Designing a nanobody against a DUF6166 domain-containing protein

A tryptophan flanked by two glutamates marks this binding site on a DUF6166 domain-containing protein from Alphaproteobacteria. It lies in a strand, and the site extends over a second strand, a loop and nearby helices. The binder was a nanobody (VHH) of 125 residues. Every structure and every effect on binding described here was predicted by computation, not measured.

Target sequence: MKNYRGDRTIDGVAVTVDGAPLPERTDLLEISRDGFEWSYEGHAPAQLAFAMLVDHFGNPTLAKSHYERFMRDVVANFGNEWEYTSADIDAALGAVAA

Starting nanobody: QVQLQESGGGLVQAGGSLRLSCAASGHTIINATIGWFRQAPGKEREFVGAIRVISGSTSYADSVKDRFTISRDNAKNTVYLEMNNLKPEDTAVYYCAANIGLTRLYYDEKYYDYWGQGTQVTVSS

In silico complex, binder last:
């Protein structure tokens, strides 16, 4: 089970997966050029949603199918110091990963 | 805005069991963390356990681990605290609370935005 975490700092945001930096994956789909954001709906939060789902599923096609809903339902609601797990992602998307 | 209401408190003999309910209204809690806290007389309020409602993933304070179980019924917008093998030191007012920002600091009461009024649990020896 993976743990995704986000923190806001004076120098920007930090997003990790099990303690390591989460790649933005603009190489697979460039939704935003402004990095990750959260707590609202938009391109930067959508990039975060996509990156999380790519890492979780290991399947870019599946991530492309779900990232907009995941952004609206989940990432847009994140607080300043958030944590979200692989189990939470599976439940939020319904049995997609199962 | 969500309103929370605890119920199910009461008097129980040591070793007994009790099930508390935290019913939410005004808004769904599916995307929230629900925490249970308790405050014994003369003590600070302390963390008991929490559930991430979407997945059902739970965490517990060491003092109640293996005796208490948190569950949810999403259709009823309700979270439960099942307390087994109760001890006199479990005597307290029990509160449920909601955090909508999914803080990783789920054990810290100041990250909870909405609180119930509390329900009394008394465990006699």
């Amino acid at each position: 089970m993976k743990n995704y975490r986000g923190d806001r700092t004076i120098d920007g945001v930090a997003v990790t997966v099990d303690g390591a930096p989460l790649p933005e994956r603009t190489d697979l789909l460039e939704i935003s050029r402004d990095g990750f954001e959260w707590s609202y709906e938009g391109h930067a939060p959508a990039q975060l949603a996509f990156a999380m789902l790519v890492d979780h599923f290991g399947n870019p096609t599946l991530a492309k199918s779900h990232y907009e809903r995941f952004m609206r339902d989940v990432v847009a609601n994140f607080g300043n110091e958030w944590e979200y797990t692989s189990a939470d992602i599976d439940a939020a998307l319904g049995a997609v990963a199962a | 805005q969500v309103q929370l209401q605890e119920s199910g408190g009461g008097l129980v003999q040591a070793g007994g069991s009790l099930r508390l309910s935290c019913a939410a209204s005004g808004h769904t809690i599916i995307n929230a963390t629900i925490g249970w806290f308790r405050q014994a007389p003369g003590k600070e309020r302390e963390f008991v356990g929490a559930i991430r409602v979407i997945s059902g993933s739970t965490s517990y304070a060491d003092s109640v681990k293996d005796r208490f179980t948190i569950s949810r019924d999403n259709a009823k917008n309700t979270v439960y605290l099942e307390m087994n093998n109760l001890k006199p030191e479990d005597t307290a007012v029990y509160y449920c609370a909601a955090n909508i920002g999914l803080t990783r600091l789920y054990y810290d009461e100041k990250y909870y935005d909405y609180w119930g009024q509390g329900t009394q649990v008394t465990v006699s020896s």

Residues are numbered sequentially along each chain, not by an antibody scheme. At the start, the nanobody's CDR2 loop used R52, I54 and S55 to reach the target's helix around D88. Its CDR3 loop ran alongside the target's G79, E81 and E83, making backbone hydrogen bonds through G101, R104 and L102, respectively. Each design was made by mutating the best design so far, and its mutations were carried forward only if it improved on that design.

1. L102->S, in CDR3, made the nanobody less likely to bind, by the model. The leucine had rested against the target's F78 and Y84 while its backbone paired with that of the target's E83. With serine, the model could not place the nanobody reliably. A small polar side chain is probably a poor cover for those aromatic rings, and the starting design was retained.

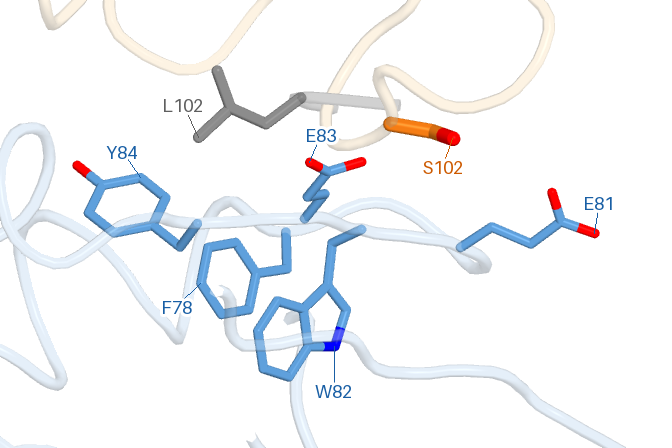
L102->S is shown with the old side chain in gray, the new one in orange, and target residues including F78, E83 and Y84 in blue. Throughout, dashed lines are the polar contacts of just the one model drawn; the text goes by what most predictions agree on, which may be fewer bonds.

2. R104->Y, further along CDR3, gave a design that the model found far more likely to bind. The arginine had formed a salt bridge with the target's D7, but it also brought positive charge close to the target's R5. Tyrosine lay across the target's R5, D7, E81, W82 and E83 and hydrogen-bonded to D7, while the binder's T103 gained a hydrogen bond to the target's E81 backbone. The neutral ring plausibly relieved repulsion and covered more surface. This became the best design so far.

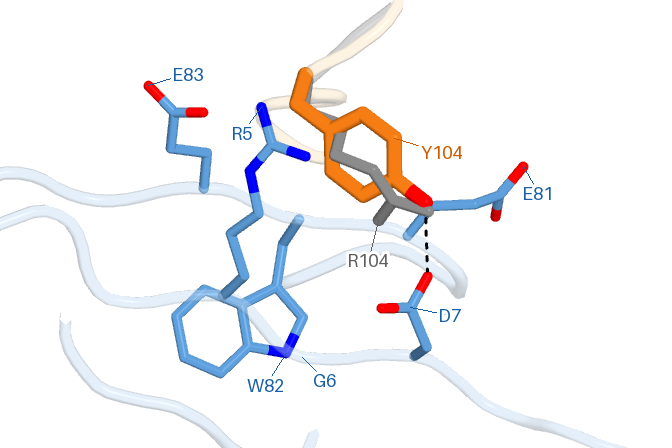
R104->Y is shown with the target's R5, D7, E81, W82 and E83.

3. With I100->F, in CDR3, binding became far less likely in the model. The isoleucine had only grazed the target's N77, yet the phenylalanine design had no dependable predicted arrangement on the target. So marginal a contact does not explain so large a drop. Isoleucine stayed.

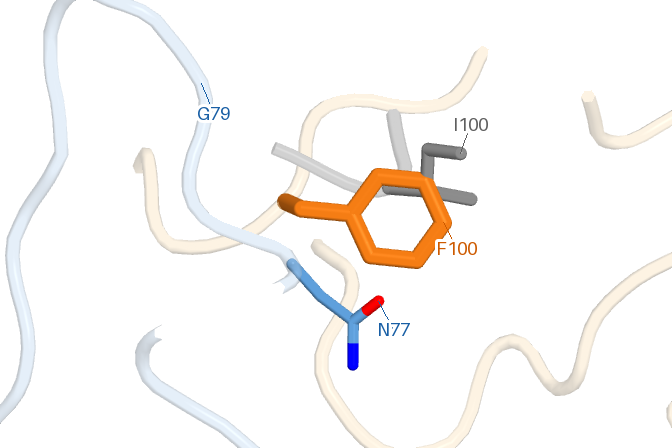
I100->F is shown beside the target's N77 and G79.

4. R52->V + L105->T, in CDR2 and CDR3, left the nanobody far less likely to bind, according to the model. R52 had made a salt bridge with the target's D88 and a hydrogen bond to its E83 backbone, whereas L105 had just brushed the target's E81. The new complex was too uncertain to interpret. Valine can form neither of the arginine's bonds, which makes it the likelier cause, but the two mutations were not separated. Both were dropped.

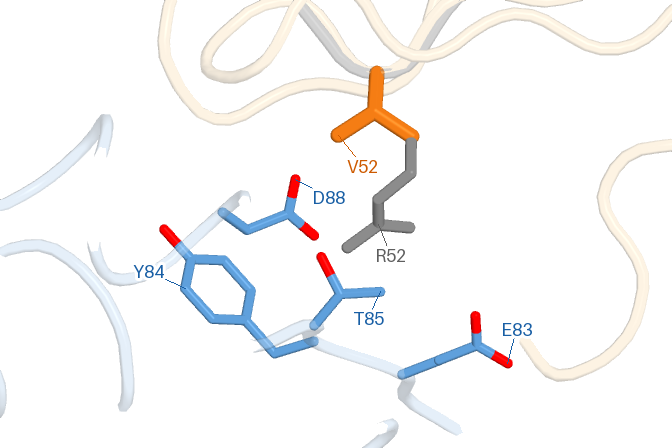
R52->V is laid onto the earlier design's pose, near the target's E83, Y84, T85 and D88.

5. G101->R, in CDR3, sharply lowered the modelled likelihood of binding. The glycine had made a backbone hydrogen bond with the target's G79, and with arginine no trustworthy binding position emerged. Where two backbones approach this closely, there may be little room for a long side chain. Glycine was kept.

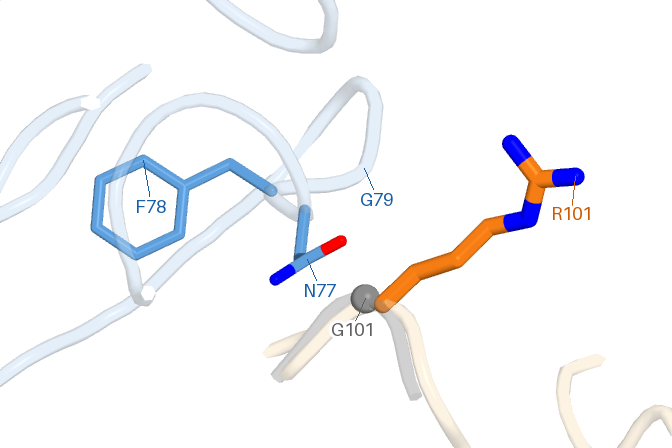
G101->R is shown with the target's N77, F78 and G79.

6. L102->M + T103->S, at adjacent CDR3 positions, made the design more likely to bind, by the model. Methionine kept the backbone bond to the target's E83 and the contact with its Y84, though not the one with F78. Where threonine had bonded to the backbone of the target's E81, serine both hydrogen-bonded to that residue and nestled against it. A flexible hydrophobic chain next to a smaller hydroxyl residue may fit the strand more comfortably, although neither can be credited alone. Both were carried forward.

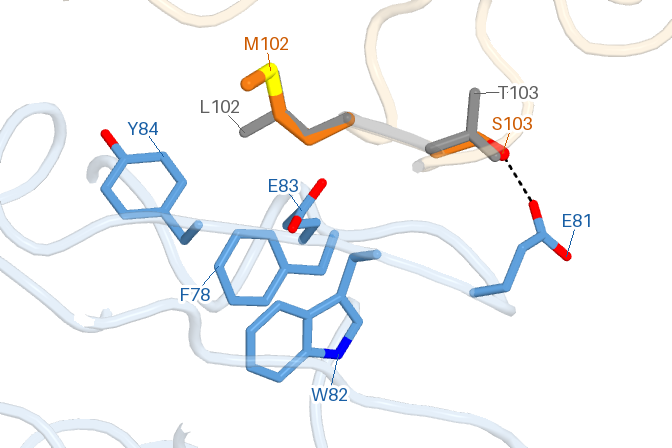
L102->M + T103->S is shown with the target's F78, E81, E83 and Y84.

7. The model judged I100->V + L105->Q, both in CDR3, less likely to bind than the best design so far. Valine skimmed the target's N77 much as isoleucine had. Glutamine gained a hydrogen bond to the target's E81, but the binder's S103 lost both its bond and its close contact with that glutamate. The new interaction may simply have displaced an existing one. Neither mutation was kept.

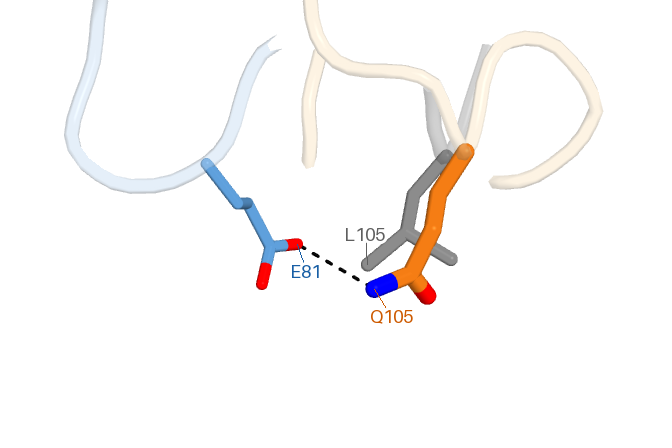
L105->Q is shown next to the target's E81.

8. Y104->S made binding far less likely by the model's estimate. Tyrosine had spanned the target's surface from R5 and D7 to E81, W82 and E83, and the serine design could not be positioned with any certainty. Serine retains a hydroxyl but lacks the ring, which probably both covered that surface and held the hydroxyl within reach of D7. Tyrosine stayed.

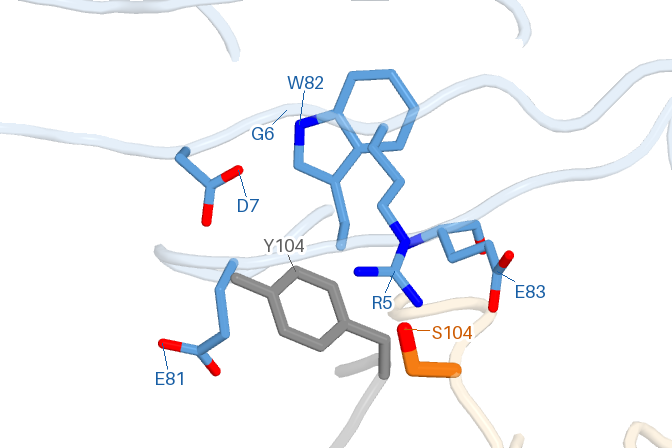
Y104->S is laid onto the earlier design's pose, among the target's R5, D7, E81, W82 and E83.

9. After Y104->W, the nanobody was less likely to bind in the model. Tryptophan covered the same target residues as tyrosine but made no hydrogen bond to D7 here. The binder's S103 and Y111 also lost their contacts with the target's E81. The larger ring seems to have fitted the patch at some cost to its neighbours, and it was not adopted.

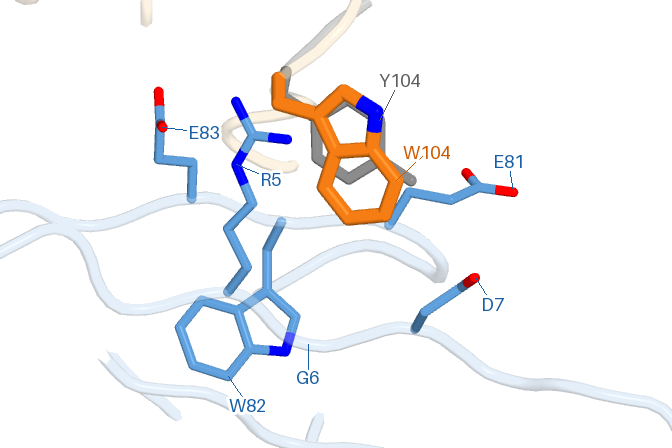
Y104->W is shown with the target's R5, D7, E81, W82 and E83.

10. M102->L + Y104->R restored two starting residues and was far less likely to bind, as modelled. Leucine regained its contact with the target's F78. Arginine recovered the salt bridge to the target's D7 and bonded to the E81 backbone, but it lost contact with W82 and again sat near the positive R5. In light of design 2, arginine probably caused much of the loss, since a salt bridge need not pay off beside a like charge. The pair was discarded.

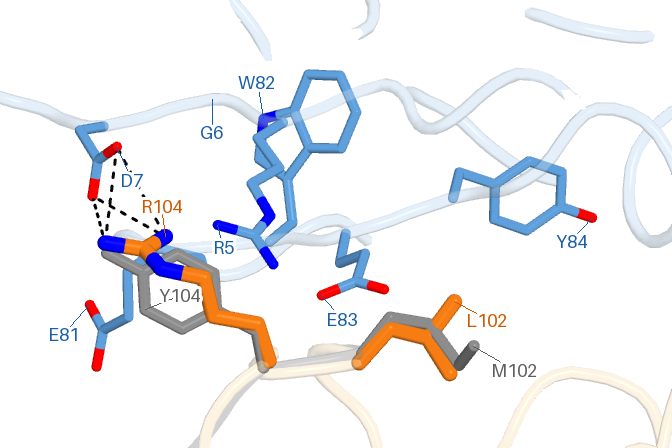
M102->L + Y104->R is shown with target residues including R5, D7, E81, W82 and Y84.

11. For S103->V + Y104->D, the model found binding far less likely. It offered no reliable complex, so only the old contacts can guide an explanation. Valine lacks the hydroxyl that serine had offered near the target's E81. Aspartate replaced the broad ring with a negative charge at a spot bordered by the target's acidic D7, E81 and E83. Either mutation could have done harm, and neither was retained.

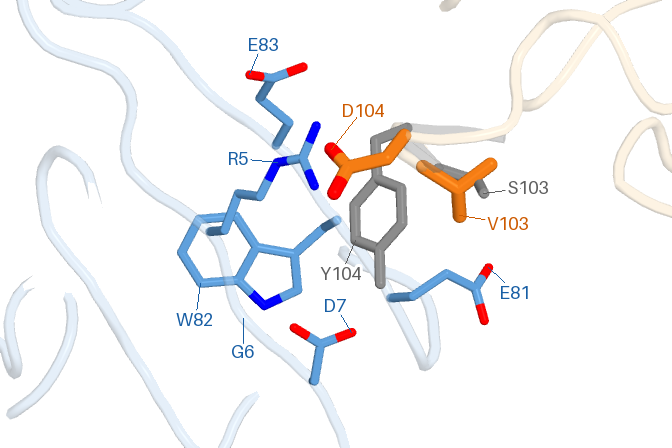
S103->V + Y104->D is laid onto the earlier design's pose, near the target's R5, D7, E81 and E83.

12. R52->Y produced a design far less likely to bind, by the model, and its placement on the target was unresolved. Tyrosine is large and can donate a hydrogen bond, but it cannot replace arginine's salt bridge with the target's D88. This single mutation suggests that CDR2 depended on the charge and reach of R52, which remained in place.

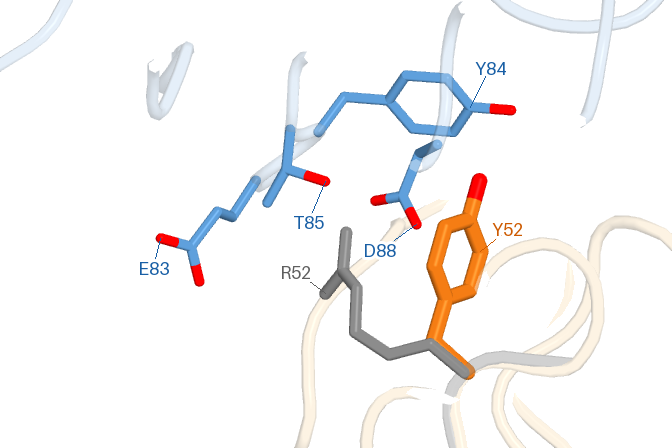
R52->Y is laid onto the earlier design's pose, beside the target's E83, Y84, T85 and D88.

13. Y104->N greatly reduced the predicted chance of binding. The model did not settle on a convincing interface. Asparagine can form hydrogen bonds, but it is probably too short to cover the target's R5 and W82 while reaching D7 as tyrosine had. As with serine, polarity alone appeared insufficient, and the mutation was set aside.

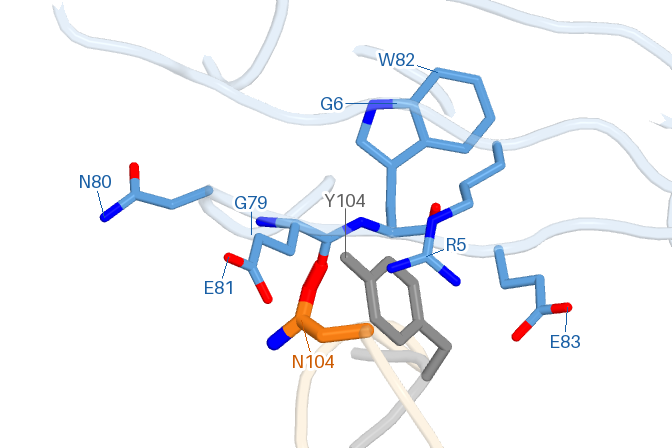
Y104->N is shown with target residues including R5, G79, N80, E81 and W82.

14. With Y104->L, the model rated the nanobody far less likely to bind, and its position on the target was in doubt. Leucine supplies hydrophobic bulk, but it has neither a flat face to lay over the target's strands nor a polar group for the target's D7. Hydrophobicity alone did not seem to satisfy this patch either. Tyrosine was retained.

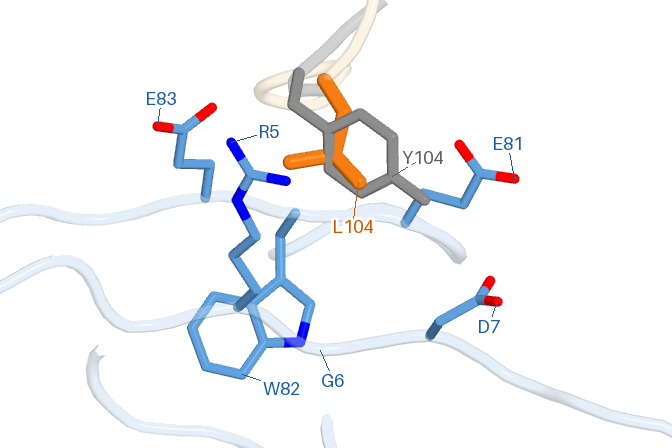
Y104->L is shown with the target's R5, D7, E81, W82 and E83.

15. M102->D made the design far less likely to bind in the model's assessment. Methionine had leaned on the target's Y84 and paired its backbone with the target's E83, whereas aspartate yielded no credible complex. Burying a negative charge against an aromatic ring, close to the target's glutamates, would probably be costly. This agreed with design 1 in pointing to a hydrophobic position, and methionine stayed.

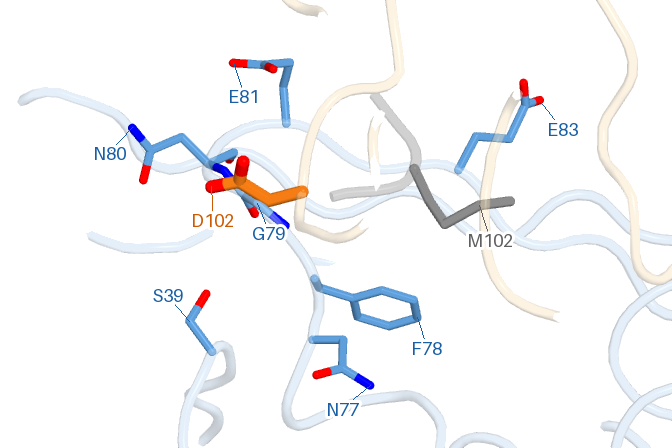
M102->D is laid onto the earlier design's pose, with target residues including F78, G79, E81 and E83.

16. I54->F + Y104->V, in CDR2 and CDR3, came out of the model far less likely to bind. I54 had sat against D88, A91 and A92 on the target's helix, and the new design's contacts could not be read with confidence. Losing the ring at the binder's position 104 had already been damaging in single mutations, so valine could account for the result. The effect of phenylalanine remained unknown, and both mutations were dropped.

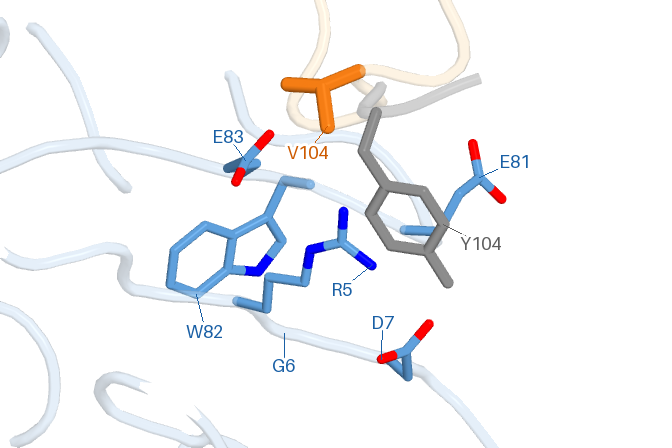
Y104->V is laid onto the earlier design's pose, among the target's R5, D7, E81, W82 and E83.

17. I100->F + Y111->R, both in CDR3, made the nanobody more likely to bind, by the model. Arginine kept tyrosine's contact with the target's E81 and added a salt bridge to it, while phenylalanine only grazed the target's N77. The binder's M102 gained contact with the target's F78, although S103 no longer pressed against E81 and the binder's N31 lost a hydrogen bond to the target's D73 backbone. The salt bridge is a plausible source of the gain, but it was never tested alone. I100->F had fared very poorly in design 3, so its effect may depend on the surrounding residues. The pair entered the best design so far.

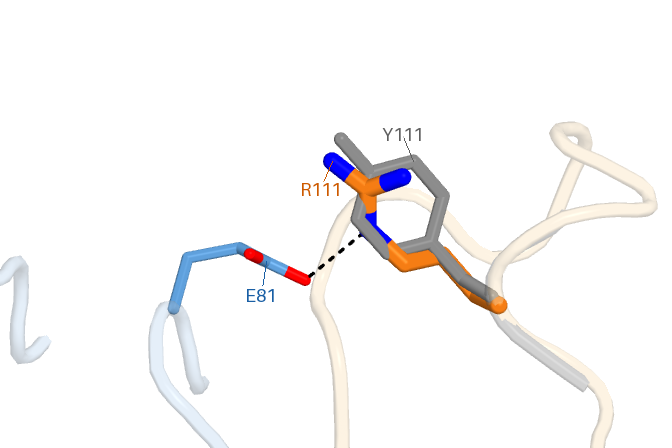
Y111->R is shown next to the target's E81.

18. G101->L + Y104->W left predicted binding far less likely. Leucine preserved the backbone bond to the target's G79 and also rested against it. Tryptophan hydrogen-bonded to the target's D7 this time, but no longer lay against that residue. These contacts do not explain the size of the loss, although enlarging either position had also been unfavorable in designs 5 and 9. Neither mutation was kept.

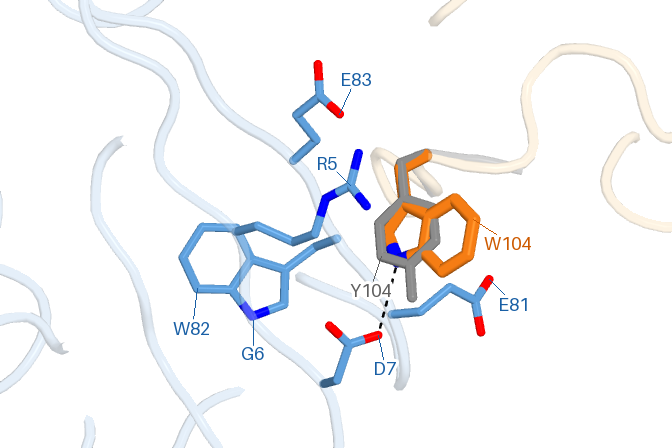
Y104->W is shown amid the target's R5, D7, E81, W82 and E83.

The best design overall was design 17, which carried I100->F + L102->M + T103->S + R104->Y + Y111->R relative to the start. By the model, it was far more likely to bind than the starting nanobody, and its interface was predicted with confidence.

Final nanobody: QVQLQESGGGLVQAGGSLRLSCAASGHTIINATIGWFRQAPGKEREFVGAIRVISGSTSYADSVKDRFTISRDNAKNTVYLEMNNLKPEDTAVYYCAANFGMSYLYYDEKRYDYWGQGTQVTVSS

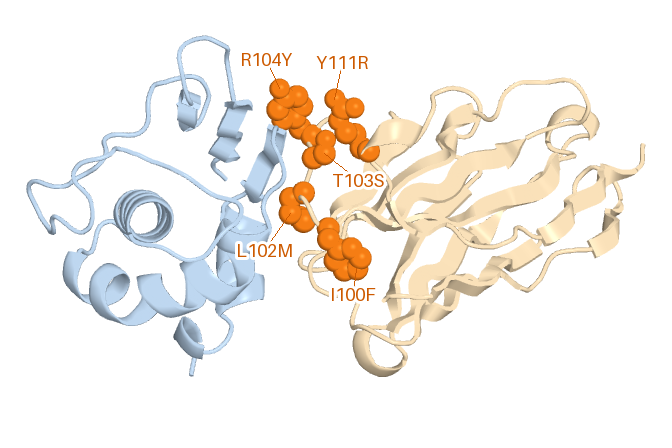
The whole final complex is shown with the target in pale blue, the binder in pale orange, and the side chains that differ from the start as orange spheres.

For this target, the predictions favor a CDR3 that pairs its backbone with the target's G79 and E83 and presents tyrosine at position 104. That neutral ring covers the target's R5 and W82 and offers a hydrogen bond to D7. Nearby, they favor glycine at binder position 101 and a hydrophobic residue such as methionine at 102, facing the target's F78 and Y84. The target's E81 was best served by serine at 103 and arginine at 111, though each arrived with a second mutation. In CDR2, the predictions favor keeping R52 opposite the target's D88, with I54 and S55 supplying further contacts along the helix.

The predictions argue against small polar or acidic residues at binder position 102, bulky ones at 101, and loss of the arginine at 52. At 104, tryptophan was a step down, and every design that traded tyrosine for a non-aromatic residue was far less likely to bind, by the model.